The chemical problem on this DUF2147 domain-containing protein from Alphaproteobacteria is one of mixed character: greasy side chains lie near acidic and basic ones, and a binder must cover the former without stranding the latter away from water. The starting design is an 88-residue minibinder. Every structure here, and every verdict on whether binding rises, falls or holds, is computed rather than measured.

Target sequence: MAPRSRRLEALVLAMAGIIPAMAAADEPVIGQWITDSQSARIAIAPCADDLTRLCGRIVWLAKPLGADGTPARDGRNPDPTLRGRLLVGSDILRGFRPAGSGRWSGGTIYDPESGRTYDARLRLTGADTLELKGCVLIFCDARTWHRQP

Starting binder sequence: DNDNIVEFEITITYIVDGKEYKKIEYKKAPKKELPDPETLKKLFEDNAKNKHESLKDKYGKPVKLSMKLRYKWDGKIIESEAKVSDNQ

The two are predicted to dock like this:
Amino acid sequence: MAPRSRRLEALVLAMAGIIPAMAAADEPVIGQWITDSQSARIAIAPCADDLTRLCGRIVWLAKPLGADGTPARDGRNPDPTLRGRLLVGSDILRGFRPAGSGRWSGGTIYDPESGRTYDARLRLTGADTLELKGCVLIFCDARTWHRQP
Amino acid sequence: DNDNIVEFEITITYIVDGKEYKKIEYKKAPKKELPDPETLKKLFEDNAKNKHESLKDKYGKPVKLSMKLRYKWDGKIIESEAKVSDNQ
């Protein structure tokens, strides 16, 4: 008979699996979001280089091609070495950390159309609505995204 | 009190489908953390352009936007205006 070692292993695994998995499952902002105009879908997930922070990556564009008929690229990026990258697959939200219930701060929003980066905050305003607020000094602007199933 | 705080009044007026909307925002910052008024005007104008784009995104329709910035700087009232429309 396989003795208590099977039960001890199962109990240890259950305890170890409960703590990390439950914390990850309590992040309601993780998922896919679409802009108000339905121009882009953004996947919010832990950052690849820092799993304690949240990032957001373009996964779909309503206008997927640039003026030259090739996939849209980040041509207005202030860093010339990034101007050739595809917009789909690029992170536009970076580095957000929890800042209270339903809020994240300390991150940035990058706008490929202007090439500008903003200090930013995220706030769930409903189960399926996300407010994004970006600022340069005292000058702020806000946008709302909607959850995609 | 010797840290001069600049208080800003930002008036946002826009028209969509013939309807007018108005919002007034109040902001403040220590003067030592701010650039000069010429740079503030440029940042204000950039913000108006960005806000025009976000309003177009929200309504999915043409927007006429007018913004006013008012603050006191070295004892003088400074006022700036930015107007942005879809034809620019």

Each trial makes replacements in the incumbent, the best design so far, and is compared with it. Replaced residues always belong to the binder, and their contact partners to the target. Because replacements come in groups, the explanations are inferences.

Q: In the binder's helix, N50 hydrogen-bonds to target Y118 and D57 rests against S37, while strand residue L69 touches F139. Evaluate N50P, D57S and L69F: better binder, worse binder or equivalent?

A: A far worse binder, by prediction. No reliable bound arrangement emerges. Proline lacks the backbone NH that a helix needs, making it a plausible culprit, though the other replacements may contribute.

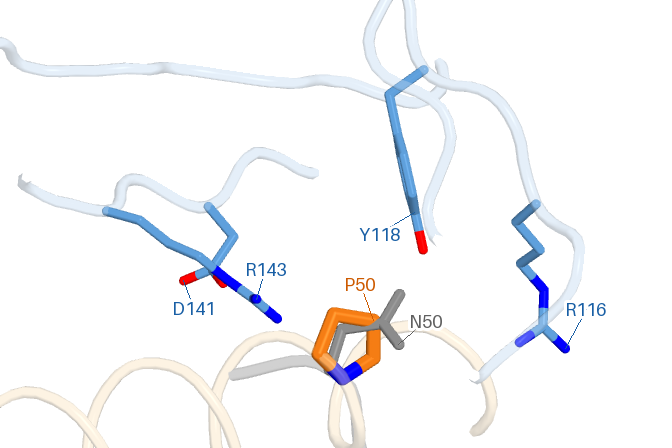
N50P overlaid on the earlier pose near target R116, Y118, D141 and R143, with the old side chain gray, the new one orange and target residues blue. Here and below, any dashes link polar atoms that lie close in one sampled model; the text counts only contacts that most of the models share.

Q: D46 forms a salt bridge with target R116, K56 has no steady partner, and D57 touches S37. Would D46E, K56R and D57H make a stronger or weaker binder?

A: Stronger, in the model, and this becomes the incumbent. E46 keeps the bridge, R56 stays unengaged, and H57 touches D36 as well as S37. Removing an acid near the acidic D36 may help.

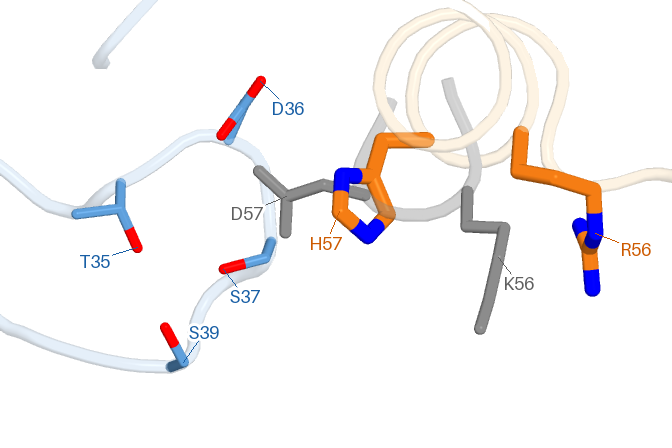
D57H and K56R with target T35, D36, S37 and S39.

Q: Helix residue L43 lies against target V136, L137 and F139, and N50 bonds to Y118. How would L43A and N50F change the interaction?

A: They are predicted to strengthen it, and both are carried forward. A43 keeps leucine's partners, while F50 spreads across I109, Y118, G134, D141 and R143. Binder N47 and K51 lose hydrogen bonds to the C140 backbone, but E46 and N47 gain V136. The ring probably buries more surface, and alanine may let the helix settle closer.

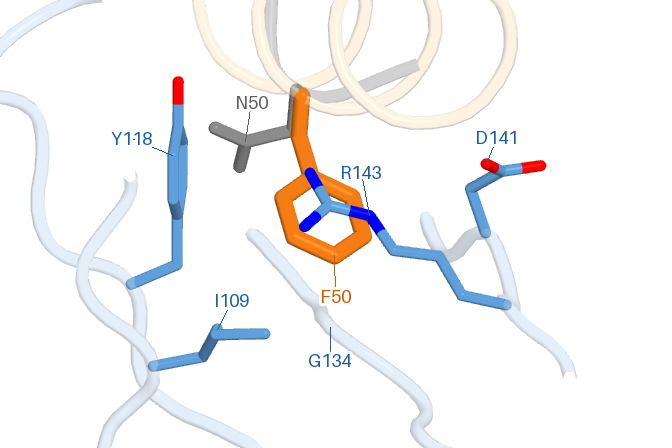
N50F, with the old binder overlaid on the new pose, near target I109, Y118, G134, D141 and R143.

Q: Strand residue A29 grazes target I138, and helix residue K51 forms a salt bridge with D141. What follows from A29P and K51Q?

A: Nothing, roughly, for predicted binding, so the incumbent stays. P29 has no steady partner, and Q51 touches D141 without the charge pairing. Binder P30 and L40 take up I138 as L34 releases it. The bridge appears dispensable, or its loss is offset.

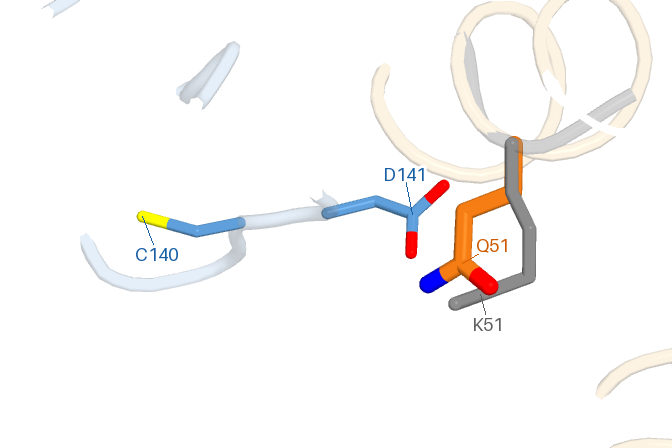
K51Q beside target C140 and D141.

Q: N47 touches target V136 and F139 and hydrogen-bonds to the F139 backbone, while K58 skims D36 and S37. Are N47A and K58P a good idea or a bad one?

A: A bad idea; predicted binding drops. A47 keeps the nonpolar contacts but cannot make the bond, and P58 meets S39. Binder H57 also loses a hydrogen bond to D111. The missing amide or a proline-distorted helix could be responsible.

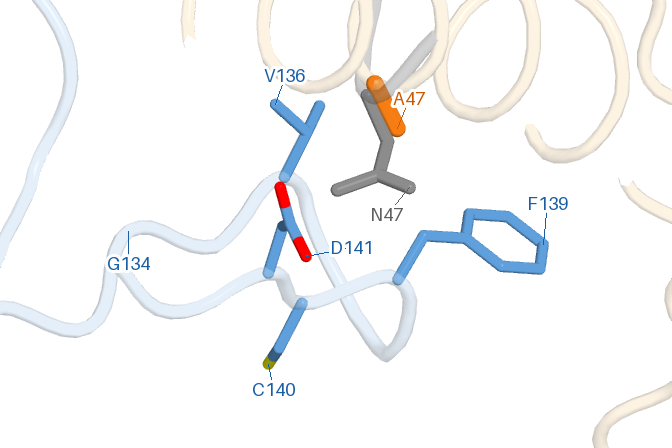
N47A among target G134, V136, F139, C140 and D141.

Q: Helix residue S54 hydrogen-bonds to target D141 and R143, and R56 now forms a salt bridge with E113. Could you tell me whether S54A and R56Q are likely to hurt?

A: Yes, they likely hurt a great deal. A54 still touches R143 but bonds to neither partner, and Q56 only brushes E113. Charged target groups left without polar partners would explain the cost.

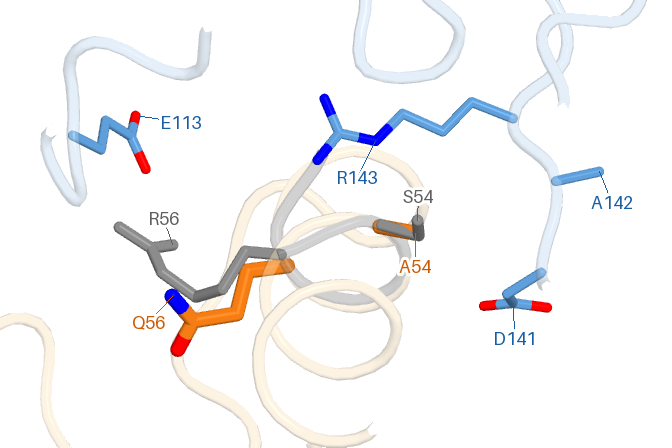
S54A and R56Q with target E113, D141, A142 and R143.

Q: K49 lies against the like-charged target R116, and F50 covers the patch around I109 and Y118. E53, though close to acidic D111, bonds to S114 and Y118 and bridges R116 and R143. How do K49E, F50Y and E53S rate?

A: They give a worse binder, as modelled. E49 touches R116 without a salt bridge. Y50 bonds to the G134 backbone but loses I109, and S53 bonds to D111 and R143 in place of glutamate's network. The added hydroxyl may pull the ring off its nonpolar seat.

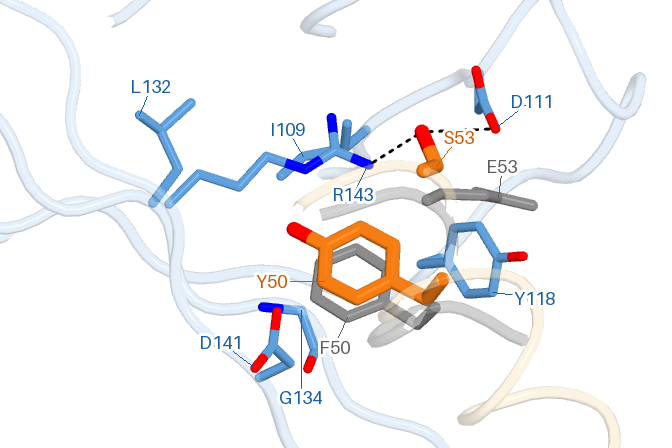
F50Y and E53S with target I109, D111, Y118, G134, D141 and R143.

Q: Strand residue K27 touches target I138, K51 pairs with D141, and S54 bonds to D141 and R143. With K27F, K51Y and S54Y, is the binder stronger or weaker?

A: Much weaker, by prediction, with no dependable docking to inspect. Tyrosine may simply be too large for the place serine occupies.

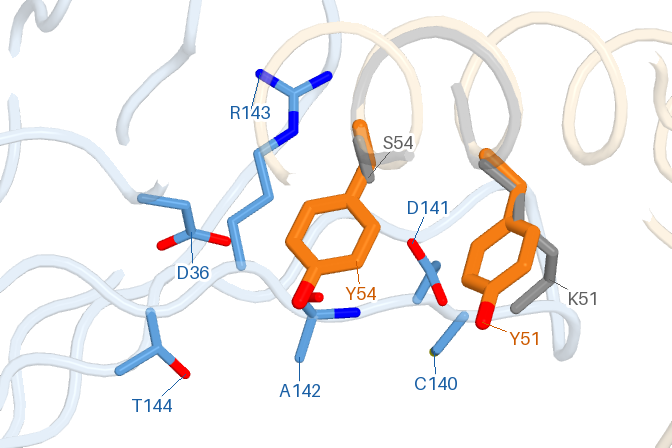
S54Y and K51Y overlaid on the earlier pose near target C140, D141, A142 and R143.

Q: Strand residue F8 rests on target I138 and F139, and E53 holds its polar network. What would F8Y and E53W do to the interaction?

A: They are expected to weaken it sharply. Y8 keeps the same partners. W53 lies against I109, D111, Y118 and R143 without hydrogen bonds, and binder F50 and S54 lose their contact and bond, respectively, with R143. The bulky indole seems to disturb its neighbors.

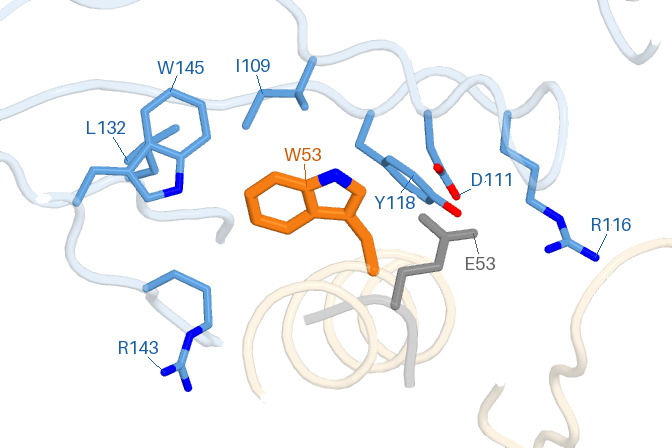
E53W with target I109, D111, R116, Y118 and R143.

Q: A43 faces target V136, L137 and F139. H57 touches R143, bonds to D111, and uses its backbone to bond to S37. What comes of A43E and H57R?

A: Decline, and the predicted fall is steep. E43 gains a salt bridge with R116 but puts a charge against greasy residues. R57 touches S37, loses the hydrogen bonds and approaches the positive R143. Both placements look electrostatically costly.

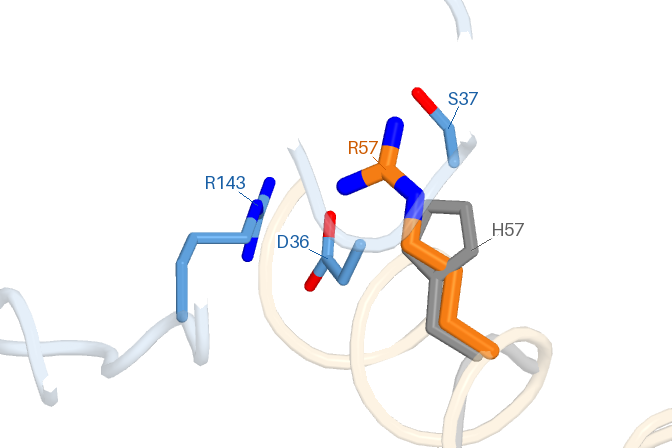
H57R, with the old binder overlaid on the new pose, near target D36, S37 and R143.

Q: F50 spans target I109, Y118 and their neighbors, and E53 bridges R116 and R143. Good idea or bad: F50D with E53P?

A: A very bad idea for computed binding. D50 pairs with R116 and bonds to Y118, but the ring's broad coverage is gone, and P53 has no lasting contact. Several greasy contacts elsewhere vanish too. New polar bonds apparently cannot repay the lost burial and a likely helix kink.

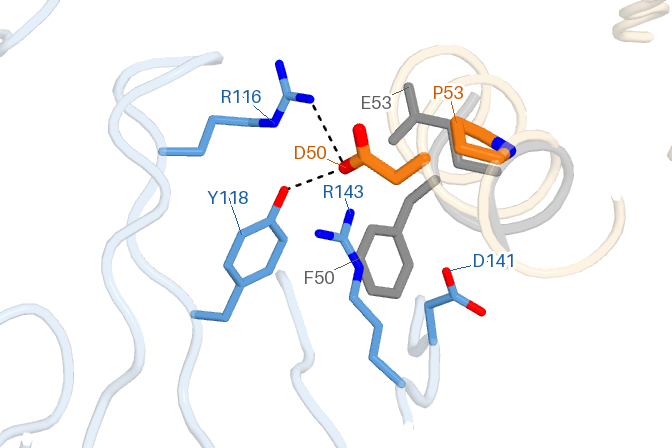
F50D and E53P, with the old binder overlaid on the new pose, near target R116, Y118, D141 and R143.

Q: Helix residue L40 touches target F139, and F50 reaches from I109 to R143. Might L40S and F50M harm the interaction?

A: Yes, they probably do. S40 hardly reaches F139, and M50 retains Y118, G134 and D141 but loses I109 and R143. Both replacements reduce coverage, and a flexible chain may be a poor substitute for a flat ring.

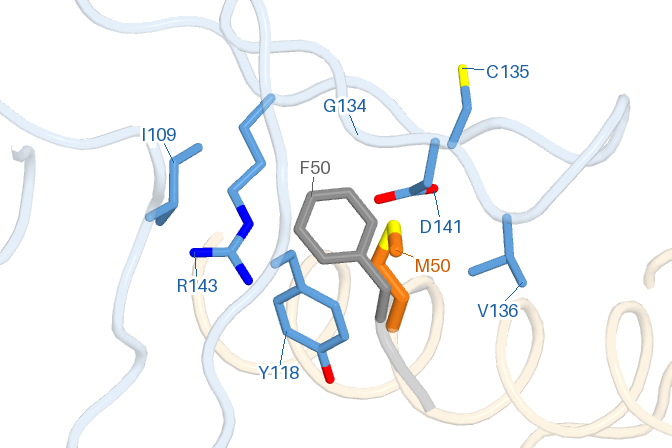
F50M with target I109, Y118, G134, D141 and R143.

Q: F8 covers target I138 and F139, K49 abuts R116, and K58 skims D36 and S37. Are F8Q, K49D and K58S better, worse or equivalent?

A: Worse, according to the prediction. D49 turns repulsion into a salt bridge with R116, and S58 remains marginal. However, Q8 scarcely meets its partners and binder K27 loses I138, so lost nonpolar contact may outweigh the charge pair.

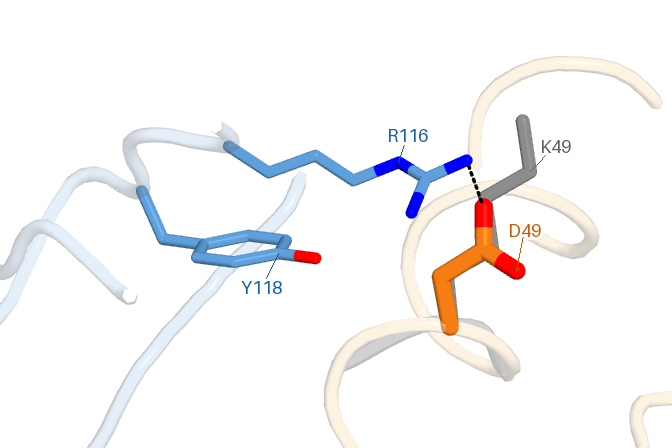
K49D beside target R116 and Y118.

Q: E46 now lies against target Y118 and V136, and K49 against R116. Would E46D and K49R leave binding stronger or weaker?

A: Neither; predicted binding is comparable, and the incumbent remains. D46 keeps V136 but not Y118, and R49 still presents a positive charge to R116. Both replacements preserve charge, which may be why little changes.

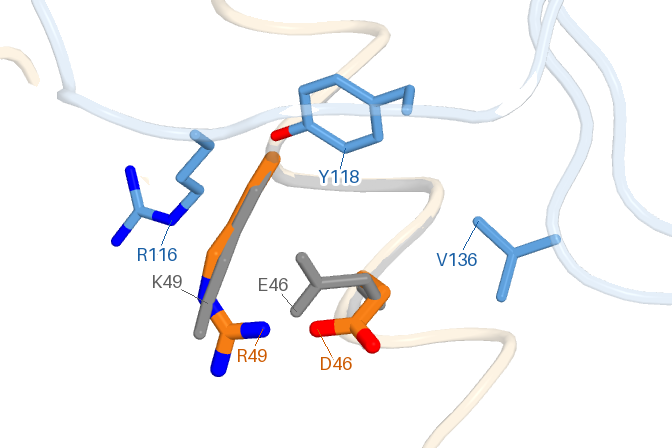
E46D and K49R with target R116, Y118 and V136.

Q: F8 sits on target I138 and F139, and F50 on the patch around Y118. How would F8S and F50S affect the interaction?

A: They would weaken it severely in the model, which finds no convincing placement. Serine offers little nonpolar surface, so losing both rings probably strips separate parts of the interface at once.

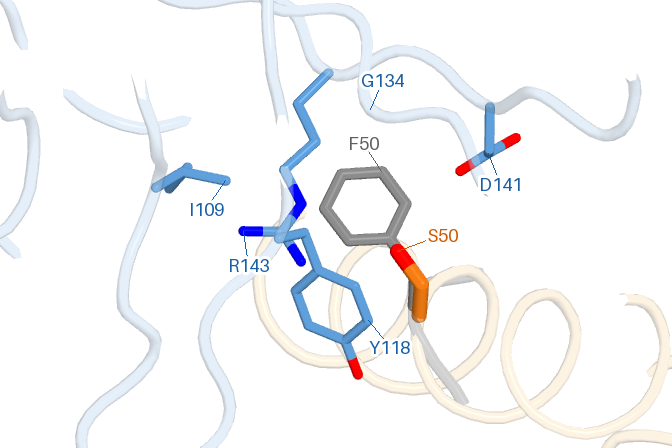
F50S overlaid on the earlier pose near target I109, Y118, G134, D141 and R143.

Q: K49 sits by target R116, E53 bridges R116 and R143 while close to D111, and strand residue K68 has no regular partner. A verdict on K49F, E53Q and K68I?

A: Improvement, by prediction, giving a new incumbent. F49 lies against R116, Q53 touches D111 and hydrogen-bonds to E113, and I68 stays off the target. Binder E46 and F50 gain backbone hydrogen bonds. Relief of like-charge repulsion at 49 and 53 may outweigh the lost bridges; contacts suggest no role for I68.

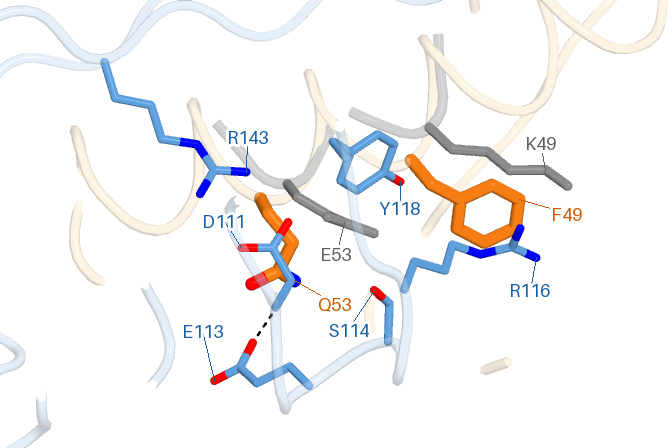
E53Q and K49F with target D111, E113, S114, R116, Y118 and R143.

Q: A43 meets target V136, L137 and F139, F50 covers the Y118 patch, and R56 pairs with E113. Is trying A43W, F50Q and R56M a good idea?

A: A bad one; modelled binding drops heavily. The binder shifts, W43 keeps alanine's partners, Q50 only grazes Y118, D141 and R143, and M56 loses E113. Tryptophan may wedge the helix away just as the ring and salt bridge disappear.

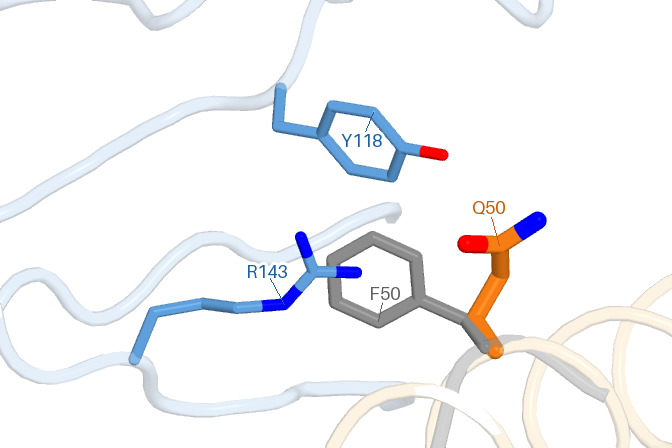
F50Q, with the old binder overlaid on the new pose, near target Y118 and R143.

Q: S54 bonds to target D141 and R143, R56 pairs with E113, and K58 skims D36 and S37. Would you expect S54K, R56H and K58S to hurt?

A: Yes, a large loss is predicted. K54 gains a salt bridge with D141 and a bond to the A142 backbone, but H56 makes only faint contact with E113, as S58 does with S37. Binder F50 loses I109. The long lysine may displace the helix, compounding the lost E113 bridge.

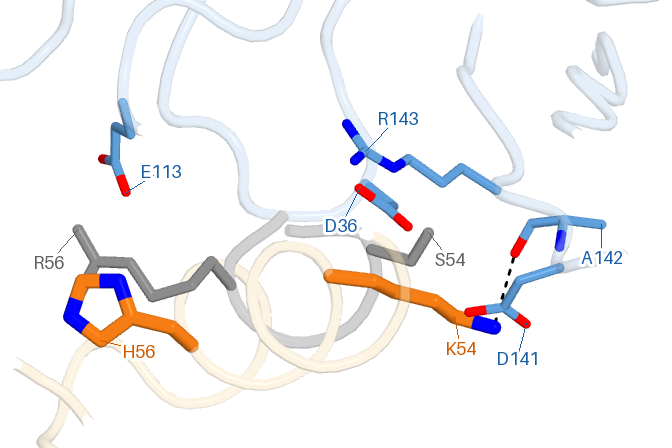
S54K and R56H with target D36, E113, D141, A142 and R143.

The best design carries L43A, D46E, K49F, N50F, E53Q, K56R, D57H and K68I. It is predicted to bind far better than the start, with a confidently modelled interface.

Final binder sequence: DNDNIVEFEITITYIVDGKEYKKIEYKKAPKKELPDPETLKKAFEENAFFKHQSLRHKYGKPVKLSMILRYKWDGKIIESEAKVSDNQ

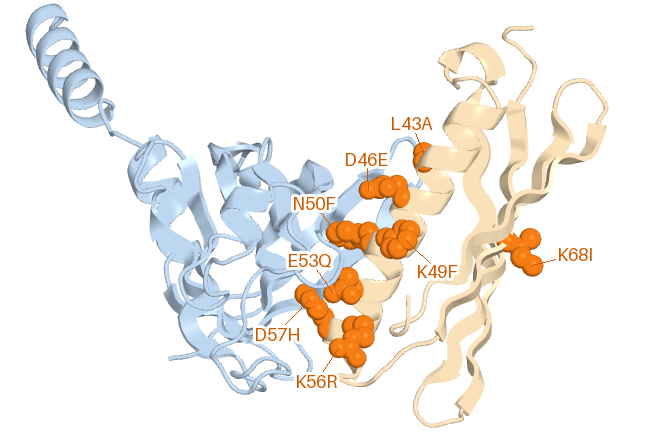
The final complex, with the target pale blue, the binder pale orange and side chains that differ from the start as orange spheres.

The predictions favor a binder that covers the target's greasy V136 to F139 stretch with nonpolar residues such as F8, L40 and a small A43, with N47 bonding to the backbone there. They favor phenylalanine at binder position 50, across target I109, Y118 and G134; every variant that replaced it fared worse, though always alongside other replacements.

Around that core, they favor a small hydrogen-bonding S54 at target D141 and R143, R56 opposite E113, H57 near S37 and an acid at 46 near R116. Neutral F49 and Q53 appear to suit the charged surroundings. They disfavor helix prolines, bulk at 54, tryptophan at 43 or 53, charge against the greasy stretch, and salt bridges bought at the expense of nonpolar contact.